The target is a RES domain-containing protein from unclassified Methylophaga.

Target sequence: MKDWNILMIEYEHVMTEKFLGYSMNEQHYRLSSVIREYDRETNTGITESGSRYTFLTPPGKLHPRAQTMYENFCKVKEVSIKLKYEF
Starting nanobody sequence: EVQLVESGGGLVQPGGSLRLSCVGSGRSISLYSMGWYRQAPGQEPEFLARISTKGRADYADSVKGRFTISRDLAKSTVYLQMDYLKPEDTAVYYCNAIDLRTLGEAWGQGTQVTVSS

Modelled complex:
């Protein structure tokens, strides 16, 4: 995954996190299931679905299509959504 | 998982009204934040309105006072009432659903609205 960040999601006082970025394998933007582990030293992550992620870049600026998806989620007033990493 | 089908588009004169419908199937629309967007040729998609899982509506400033989003949970349907239509409202109108737990999205195929004399 490249051109990615972590979404911090608060809904009904529950905090969760998801990977959002460009999947090289799928050649498409992707939103993961809830993050179980993120290891910055190995540039890897594991989600609740059991999917494993390898990150090609540091977290930061989203791929343009992932950015559009993020902005659409920000229209959902019931949920607080922020990007974890500045860029 | 939820599948969306829009209807109610068509040709209408300026100043006229239309009501768009979006029927959800596969899952109850009560589980989703539901929204309406539109896209004219050569333009980026424009947010119009969104109705929360609890029935609270929010609108883009460009349509506030002219458009009303509502829903009928028993019919699994979201509506967009459009009043005082202008030529600038000409676009394909899309229904959108967002699952608040997963942030999964669903989109309809769209319905054409044309406002012309």
């Amino acid at each position: 995954m490249k051109d990615w960040n972590i979404l911090m999601i608060e809904y009904e006082h529950v905090m969760t996190e998801k990977f959002l970025g460009y999947s090289m394998n799928e050649q498409h933007y992707r939103l993961s299931s809830v993050i179980r582990e993120y290891d910055r030293e190995t540039n890897t992550g594991i989600t609740e679905s059991g999917s494993r992620y390898t990150f090609l870049t540091p977290p930061g600026k989203l791929h343009p299509r992932a950015q559009t998806m993020y902005e659409n989620f920000c229209k959902v007033k019931e949920v607080s959504i922020k990007l974890k990493y500045e860029f | 998982e939820v599948q969306l089908v829009e209807s109610g588009g068509g040709l209408v004169q300026p100043g006229g009204s239309l009501r768009l419908s979006c029927v959800g199937s596969g899952r109850s629309i009560s589980l989703y934040s539901m929204g309406w967007y539109r896209q004219a040729p050569g333009q980026e998609p424009e947010f119009l309105a969104r109705i929360s899982t609890k029935g609270r509506a929010d609108y883009a400033d460009s349509v506030k006072g002219r458009f009303t989003i509502s829903r009928d949970l028993a019919k699994s349907t979201v509506y967009l009432q459009m009043d005082y239509l202008k030529p600038e409202d000409t676009a394909v109108y899309y229904c959108n659903a967002i699952d608040l737990r997963t942030l999964g999205e669903a989109w309809g195929q769209g319905t054409q609205v044309t406002v012309s004399s």

Nobody has measured binding for any of these molecules; every structure and every outcome described here was computed by a prediction model.

The first candidate carried p.Asp99His, in CDR3, the longest of the nanobody's three binding loops. Asp99 had no steady contact with the target. With p.Asp99His in place, the binder was predicted to outperform the starting design, so the replacement was kept. His99 made no steady contact either, and the binder's Glu105 lost its contact with the target's Phe73. The contacts therefore don't explain the gain. An effect on the loop itself is possible, but nothing here shows it.

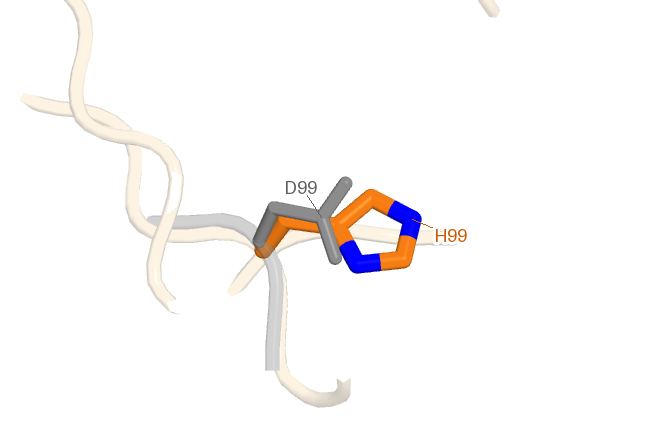
p.Asp99His in close-up, with the old side chain in gray and the new one in orange; no target residue, which would be blue, lies close enough to be drawn. Each close-up shows one of several predicted models, with close polar atoms joined by dashes; the text counts only contacts that most of the models share.

The next candidate combined p.Thr53Gly in CDR2 with p.Leu100Trp and p.Leu103Arg in CDR3. Thr53 hydrogen-bonded to the target's Glu78 through both its backbone and its side chain. Leu100 lay against Tyr11 and Glu78, and Leu103 against Ile9, Phe73 and Ile81. The three together vs. the best design so far: far weaker, by prediction. The model no longer placed the binder with confidence. Arg103 would put a charge among greasy target residues, which may have hurt, but the three effects can't be separated.

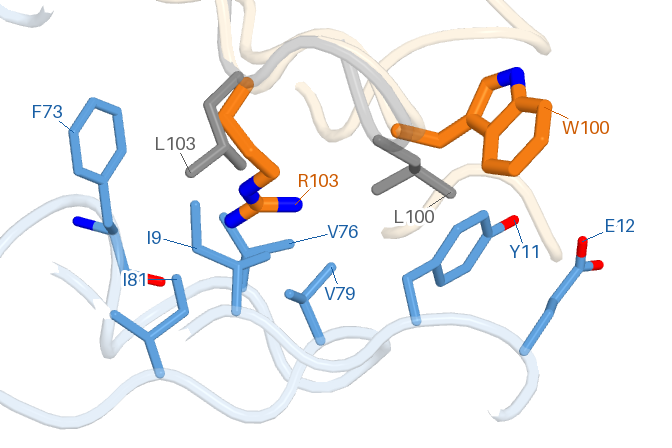
p.Leu100Trp and p.Leu103Arg, laid onto the earlier design's pose, near the target's Ile9, Tyr11, Glu12, Phe73, Val76, Val79 and Ile81.

Position 103 was then changed alone, with p.Leu103Gly. Leu103 still filled the space beside the target's Ile9, Phe73 and Ile81. As a result of p.Leu103Gly, predicted affinity fell sharply, and the model offered no dependable placement for the loop. Glycine has no side chain, so the likely cost was the loss of that hydrophobic contact.

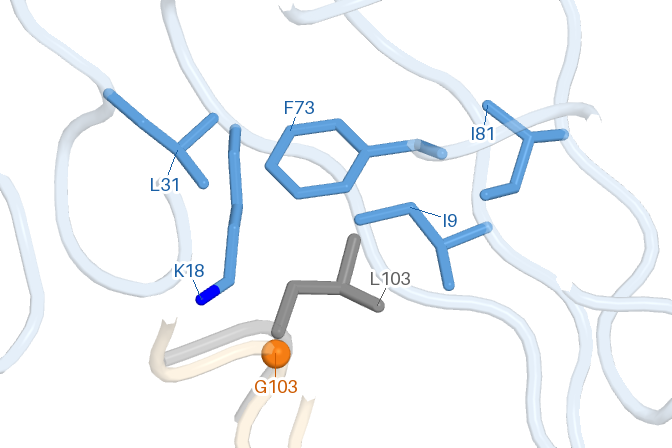
p.Leu103Gly, laid onto the earlier design's pose, near the target's Ile9, Lys18, Leu31, Phe73 and Ile81.

Another single replacement, p.Ile98Leu, fell in the same loop. Ile98 rested on the target's Phe73, in a helix, and Val76, in the loop that follows. The thing to know about p.Ile98Leu is that it was predicted to weaken the interaction with the target severely. No trustworthy pose came back. Leucine is as greasy as isoleucine and the same size, but it branches at a different point, so the shape of the side chain probably mattered here as well as its oiliness.

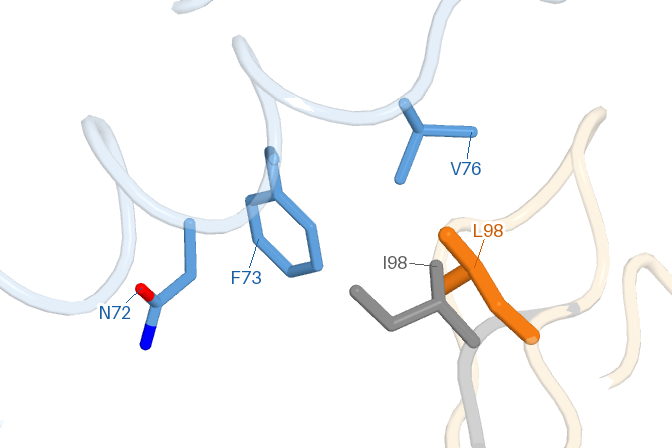
p.Ile98Leu near the target's Asn72, Phe73 and Val76.

The following candidate brought together p.Ser52His in CDR2 and p.Arg101Tyr and p.Thr102Trp in CDR3. Ser52 touched the target's Glu78, Arg101 touched Tyr11, and the backbone of Thr102 hydrogen-bonded to Lys18. With these three in place, the binder was predicted to fall far short of the best design so far. Yet the contacts looked richer. His52 reached Val76, Lys77 and Glu78, Tyr101 stayed on Tyr11, and Trp102 kept the backbone bond. The binder's Glu105 even gained a hydrogen bond to Asn72. The contacts don't account for the drop, a reminder that more of them need not mean a better design.

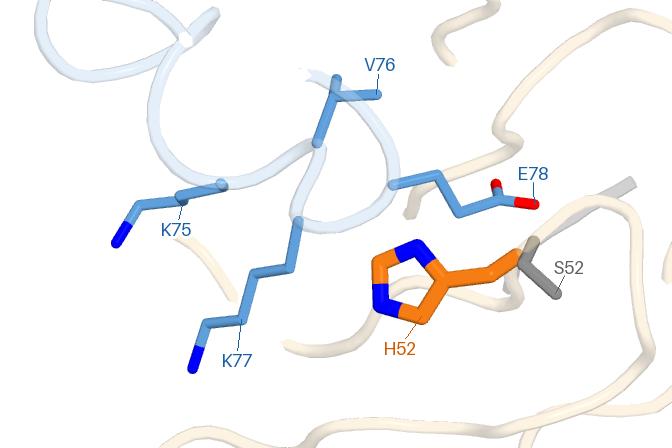
p.Ser52His near the target's Lys75, Val76, Lys77 and Glu78.

Next came p.Ser33Phe in CDR1, with p.Ile98Arg and p.Leu103Phe in CDR3. Small Ser33 sat against the target's Val76, Ile98 against Phe73 and Val76, and Leu103 against Ile9, Phe73 and Ile81. The trio vs. the best design so far: much weaker, in the model's estimate. None of the new side chains could be placed reliably. Arg98 would set a positive charge against hydrophobic residues, and Phe33 is far bulkier than serine. Either could have done harm, and the candidate can't say which.

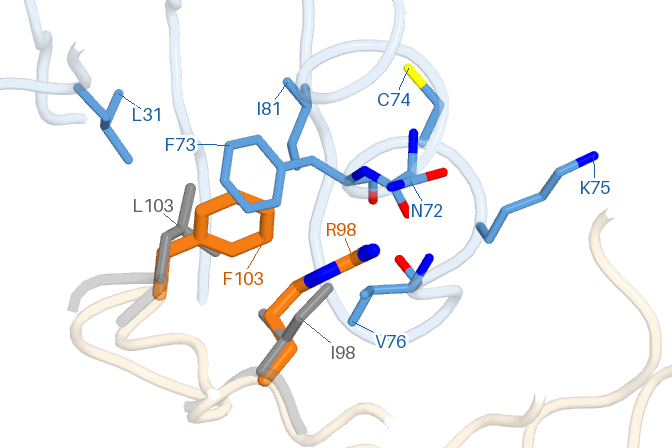
p.Ile98Arg and p.Leu103Phe, laid onto the earlier design's pose, near the target's Leu31, Asn72, Phe73, Cys74, Lys75, Val76 and Ile81.

A further candidate joined p.Ser52His and p.Thr53Tyr in CDR2 to p.Ile98Tyr in CDR3. Ser52 and Thr53 both met the target's Glu78, Thr53 through its two hydrogen bonds, while Ile98 covered Phe73 and Val76. As a result of this set, affinity was predicted to drop steeply, with the new contacts left undefined. Tyrosine is much larger than either threonine or isoleucine, so crowding is a fair guess, though at which position is unknown.

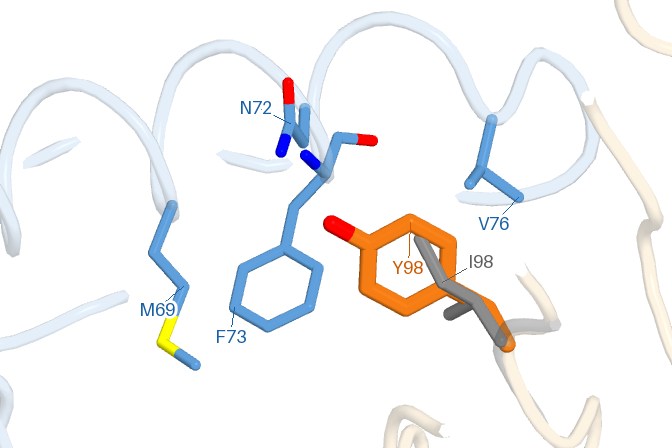
p.Ile98Tyr, laid onto the earlier design's pose, near the target's Met69, Asn72, Phe73 and Val76.

Three tyrosines arrived together in the next candidate: p.Ser33Tyr, p.Thr102Tyr and p.Glu105Tyr. Ser33 touched the target's Val76, the backbone of Thr102 bonded to Lys18, and Glu105 made only light contact with Met69 and Asn72. The thing to know about this combination is that it was predicted to weaken the interaction with the target greatly. The model lost its grip on the pose. Tyr33 would need far more room beside Val76 than serine did, and Tyr105 gives up a negative charge, but neither effect was isolated.

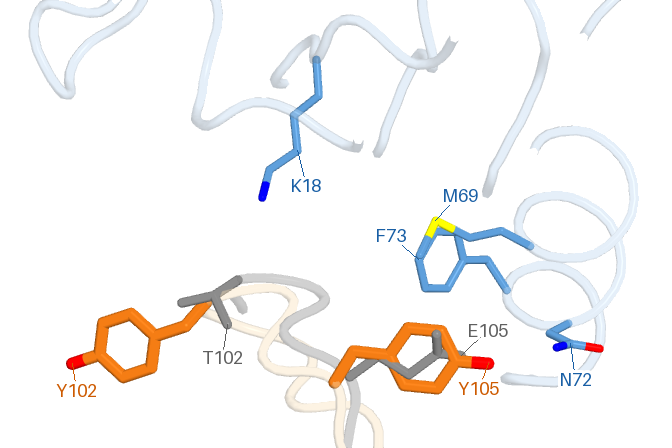
p.Thr102Tyr and p.Glu105Tyr, laid onto the earlier design's pose, near the target's Lys18, Met69, Asn72 and Phe73.

Position 98 was then tested by itself again, with p.Ile98Gln. The isoleucine was still seated on the target's Phe73 and Val76. With p.Ile98Gln in place, the binder was predicted to do far worse than the best design so far, and its contacts could not be read with confidence. Glutamine is polar, so it probably made a poor partner for a phenylalanine and a valine.

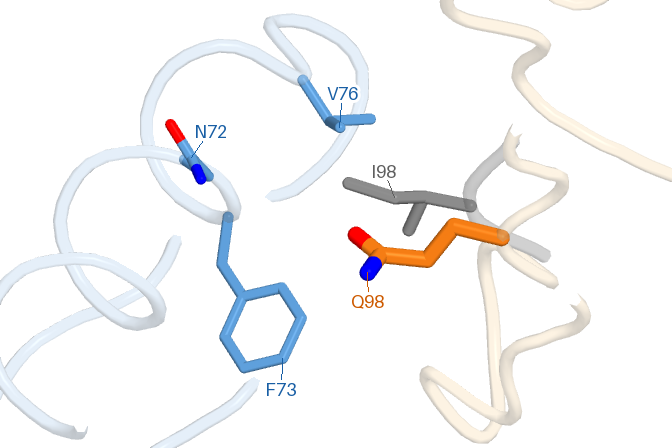
p.Ile98Gln near the target's Asn72, Phe73 and Val76.

Another triple followed: p.Asp58Asn in CDR2, with p.Leu100Gln and p.Arg101Tyr in CDR3. Asp58 lay against the target's Lys77, Leu100 against Tyr11 and Glu78, and Arg101 against Tyr11. The triple vs. the best design so far: far weaker, as computed, and without a firm pose. Asn58 lacks the negative charge that suits a lysine, and Gln100 swaps a greasy side chain for a polar one. Both are plausible costs, but the blame can't be divided.

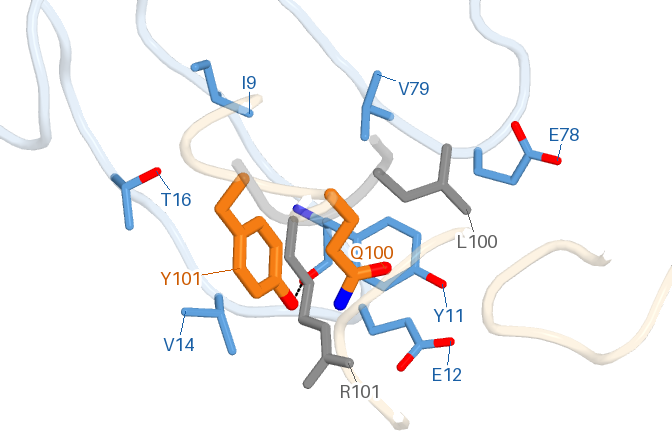
p.Leu100Gln and p.Arg101Tyr near the target's Ile9, Tyr11, Glu12, Val14, Thr16, Glu78 and Val79.

The next candidate made one replacement in CDR1, p.Ser33Pro, where the serine touched the target's Val76. As a result of p.Ser33Pro, predicted affinity went down by a wide margin. Pro33 still touched Val76, and the binder's Leu100 and Glu105 picked up contacts with Val79 and Phe73. On the other side, the binder's Tyr37 lost Asn72, while Phe47 and Arg50 both lost Lys75. Proline stiffens the backbone, which may have shifted the binder away from the target's helix.

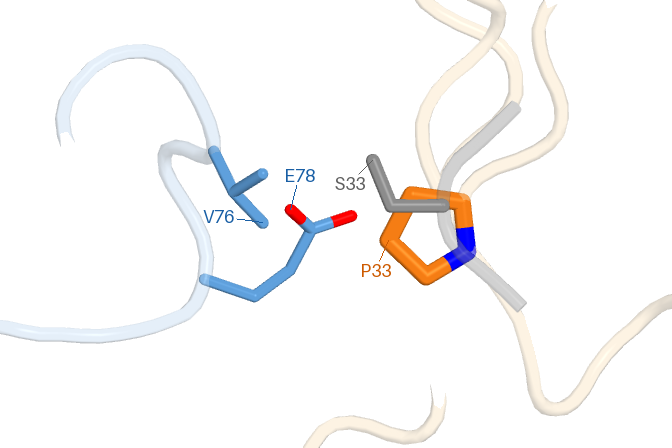
p.Ser33Pro near the target's Val76 and Glu78.

Then p.Ser33Leu, p.Leu100Val and p.Glu105Ser were tried together. Ser33 met the target's Val76, Leu100 met Tyr11 and Glu78, and Glu105 brushed Met69 and Asn72. The thing to know about this group is that it was expected to weaken the interaction with the target heavily. No clear set of contacts emerged. Leu33 is bulkier than serine and Ser105 has no charge, but the group alone doesn't show which replacement mattered.

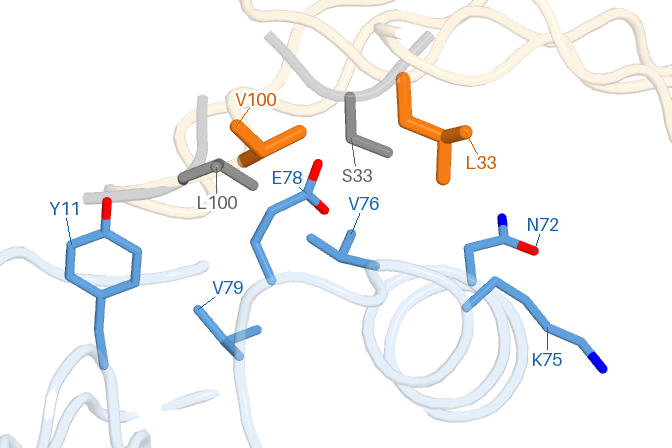
p.Ser33Leu and p.Leu100Val near the target's Tyr11, Asn72, Lys75, Val76, Glu78 and Val79.

One member of that group, p.Leu100Val, was next tried alone, against the same contacts with the target's Tyr11 and Glu78. With p.Leu100Val in place, the binder was predicted to outperform the best design so far, and it was carried forward. Val100 kept both contacts and added Val79. Thr53 gained side-chain contact with Glu78, while Ser52 lost its own. A smaller hydrophobic side chain may simply have fitted better. The result also implies that the previous group failed because of p.Ser33Leu, p.Glu105Ser or the two together.

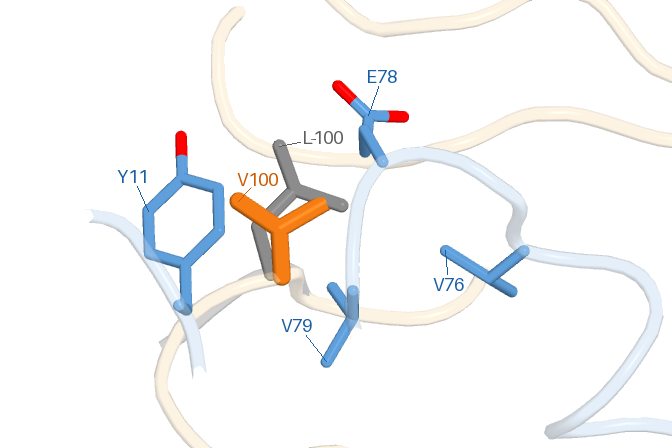
p.Leu100Val near the target's Tyr11, Val76, Glu78 and Val79.

The next candidate built on Val100 with p.Asp58Gln, p.Ile98Ser and p.Leu103Tyr. Asp58 now formed a salt bridge with the target's Lys77, Ile98 covered Phe73 and Val76, and Leu103 covered Ile9, Phe73 and Ile81. This set vs. the best design so far: far weaker, according to the model, which found no convincing pose. Gln58 can't form a salt bridge, and Ser98 is small and polar where isoleucine was greasy. Both probably counted against the design, in unknown shares.

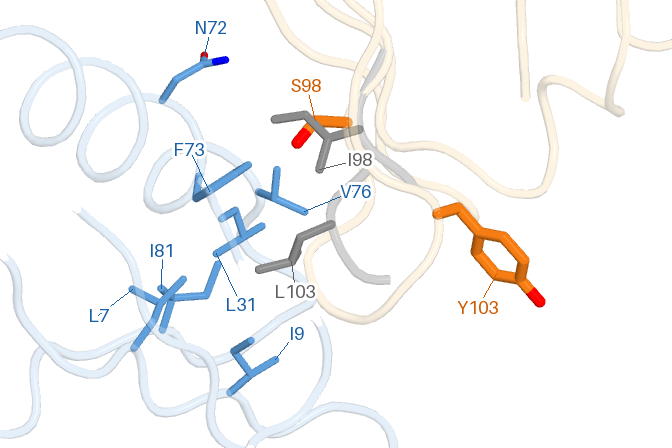
p.Ile98Ser and p.Leu103Tyr, laid onto the earlier design's pose, near the target's Leu7, Ile9, Leu31, Asn72, Phe73, Val76 and Ile81.

Three replacements came next: p.Leu31Gly in CDR1, p.Arg56Thr in CDR2 and p.Leu103Gly in CDR3. The binder's Leu31 and Arg56 had no steady contact with the target, while Leu103 still touched Ile9, Phe73 and Ile81. As a result of the three, predicted affinity increased, and all were kept. Gly103 made only faint contact with the target's Leu31, Met69 and Phe73, but the binder's Glu105 gained a hydrogen bond to Tyr29 and contact with Met69. Those gains may have repaid the loss of Leu103. The same p.Leu103Gly had failed alone when position 100 was still leucine, so its effect depended on its surroundings, and no single replacement here can take the credit.

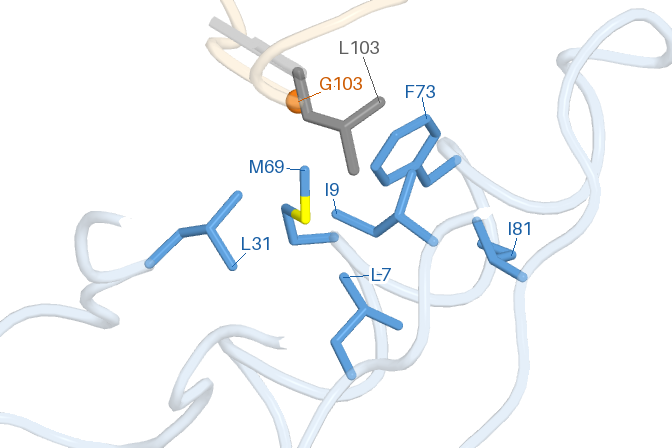
p.Leu103Gly near the target's Leu7, Ile9, Leu31, Met69, Phe73 and Ile81.

The new background was then given p.Ile98Leu, p.Val100Ile and p.Gly103Thr. Ile98 now touched the target's Asn72 as well as Phe73 and Val76, Val100 touched Tyr11, Glu78 and Val79, and Gly103 did little. The thing to know about this trio is that it was predicted to weaken the interaction with the target drastically, with no stable picture of the contacts. p.Ile98Leu had already failed alone on an earlier background, so it is a likely contributor, though the other two remain untested singly.

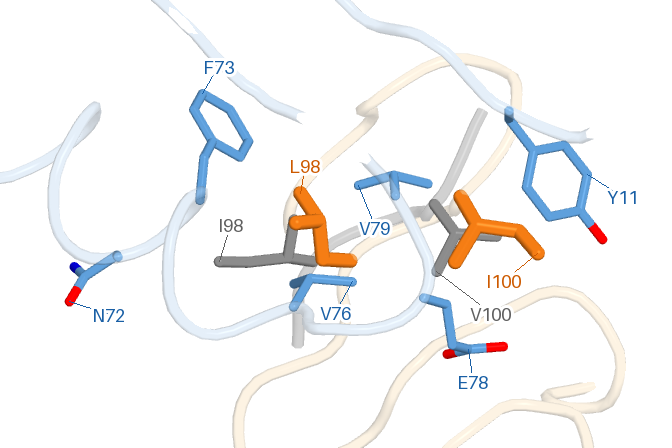
p.Ile98Leu and p.Val100Ile near the target's Tyr11, Asn72, Phe73, Val76, Glu78 and Val79.

A single replacement, p.Gly103Arg, followed at the spot where glycine lightly met the target's Leu31, Met69 and Phe73. With p.Gly103Arg in place, the binder was predicted to trail the best design so far by a long way, and its pose became uncertain. A long, charged side chain probably suited neither the space nor the hydrophobic neighbors.

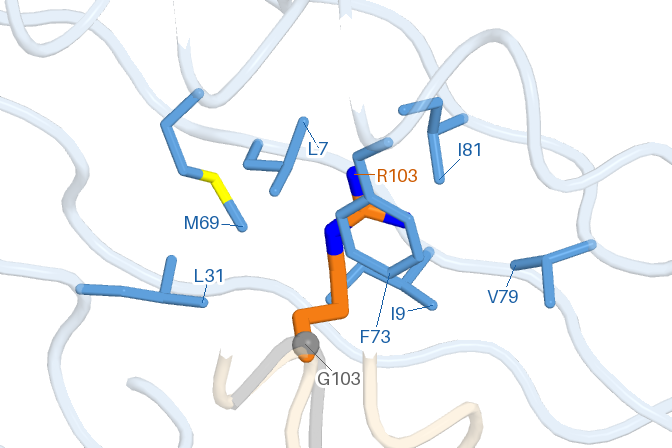
p.Gly103Arg, laid onto the earlier design's pose, near the target's Leu7, Ile9, Leu31, Met69, Phe73, Val79 and Ile81.

In CDR2, p.Arg50Gln replaced an arginine that lay along the target's Lys75 and Val76. p.Arg50Gln vs. the best design so far: much weaker, by prediction. Gln50 only grazed Lys75, Val76 and Lys77. Glutamine is shorter than arginine, so lost contact is the likeliest cause.

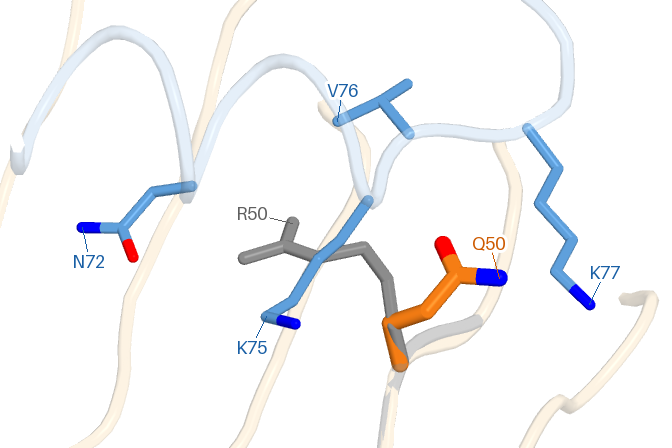
p.Arg50Gln near the target's Asn72, Lys75, Val76 and Lys77.

The next candidate returned to CDR1 with p.Ser33Asn, where the serine still rested on the target's Val76. As a result of p.Ser33Asn, affinity was predicted to fall sharply, and the placement was lost. Asparagine is larger and more polar than serine, and probably sat poorly against a valine.

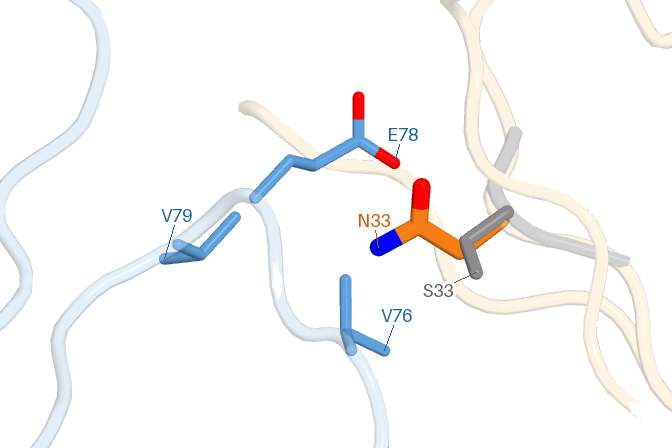
p.Ser33Asn, laid onto the earlier design's pose, near the target's Val76, Glu78 and Val79.

That closed the series. The overall best was the design carrying p.Asp99His, p.Leu100Val, p.Leu31Gly, p.Arg56Thr and p.Leu103Gly, predicted to be far stronger than the starting nanobody.

Final design: EVQLVESGGGLVQPGGSLRLSCVGSGRSISGYSMGWYRQAPGQEPEFLARISTKGTADYADSVKGRFTISRDLAKSTVYLQMDYLKPEDTAVYYCNAIHVRTGGEAWGQGTQVTVSS

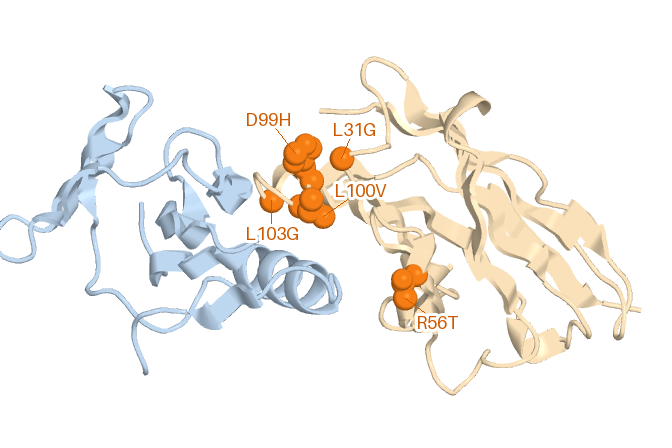
The whole final complex, with the target in pale blue, the binder in pale orange, and the side chains that differ from the start shown as orange spheres.

For this target, the predictions favor a compact hydrophobic core in CDR3. Position 98 wants isoleucine, against Asn72, Phe73 and Val76: leucine and glutamine each failed there alone, and arginine, tyrosine and serine failed in company. Position 100 favors valine, against Tyr11, Glu78 and Val79. Position 103 accepts glycine in the final setting, though not in the earlier one, and arginine is best avoided there.

Around that core, position 33 should stay serine, since proline and asparagine each failed alone and every bulkier side chain failed in combination. Arg50 is worth keeping for its reach along Lys75 and Val76. The predictions also lean toward keeping Thr53, which hydrogen-bonds to Glu78, Asp58, whose negative charge suits Lys77, and Glu105, which hydrogen-bonds to Tyr29 and Asn72. Arg101 forms a salt bridge with Glu12 in the final model, and the backbone of Thr102 bonds to Lys18. The case for these five is softer, because their replacements were only ever tried in groups.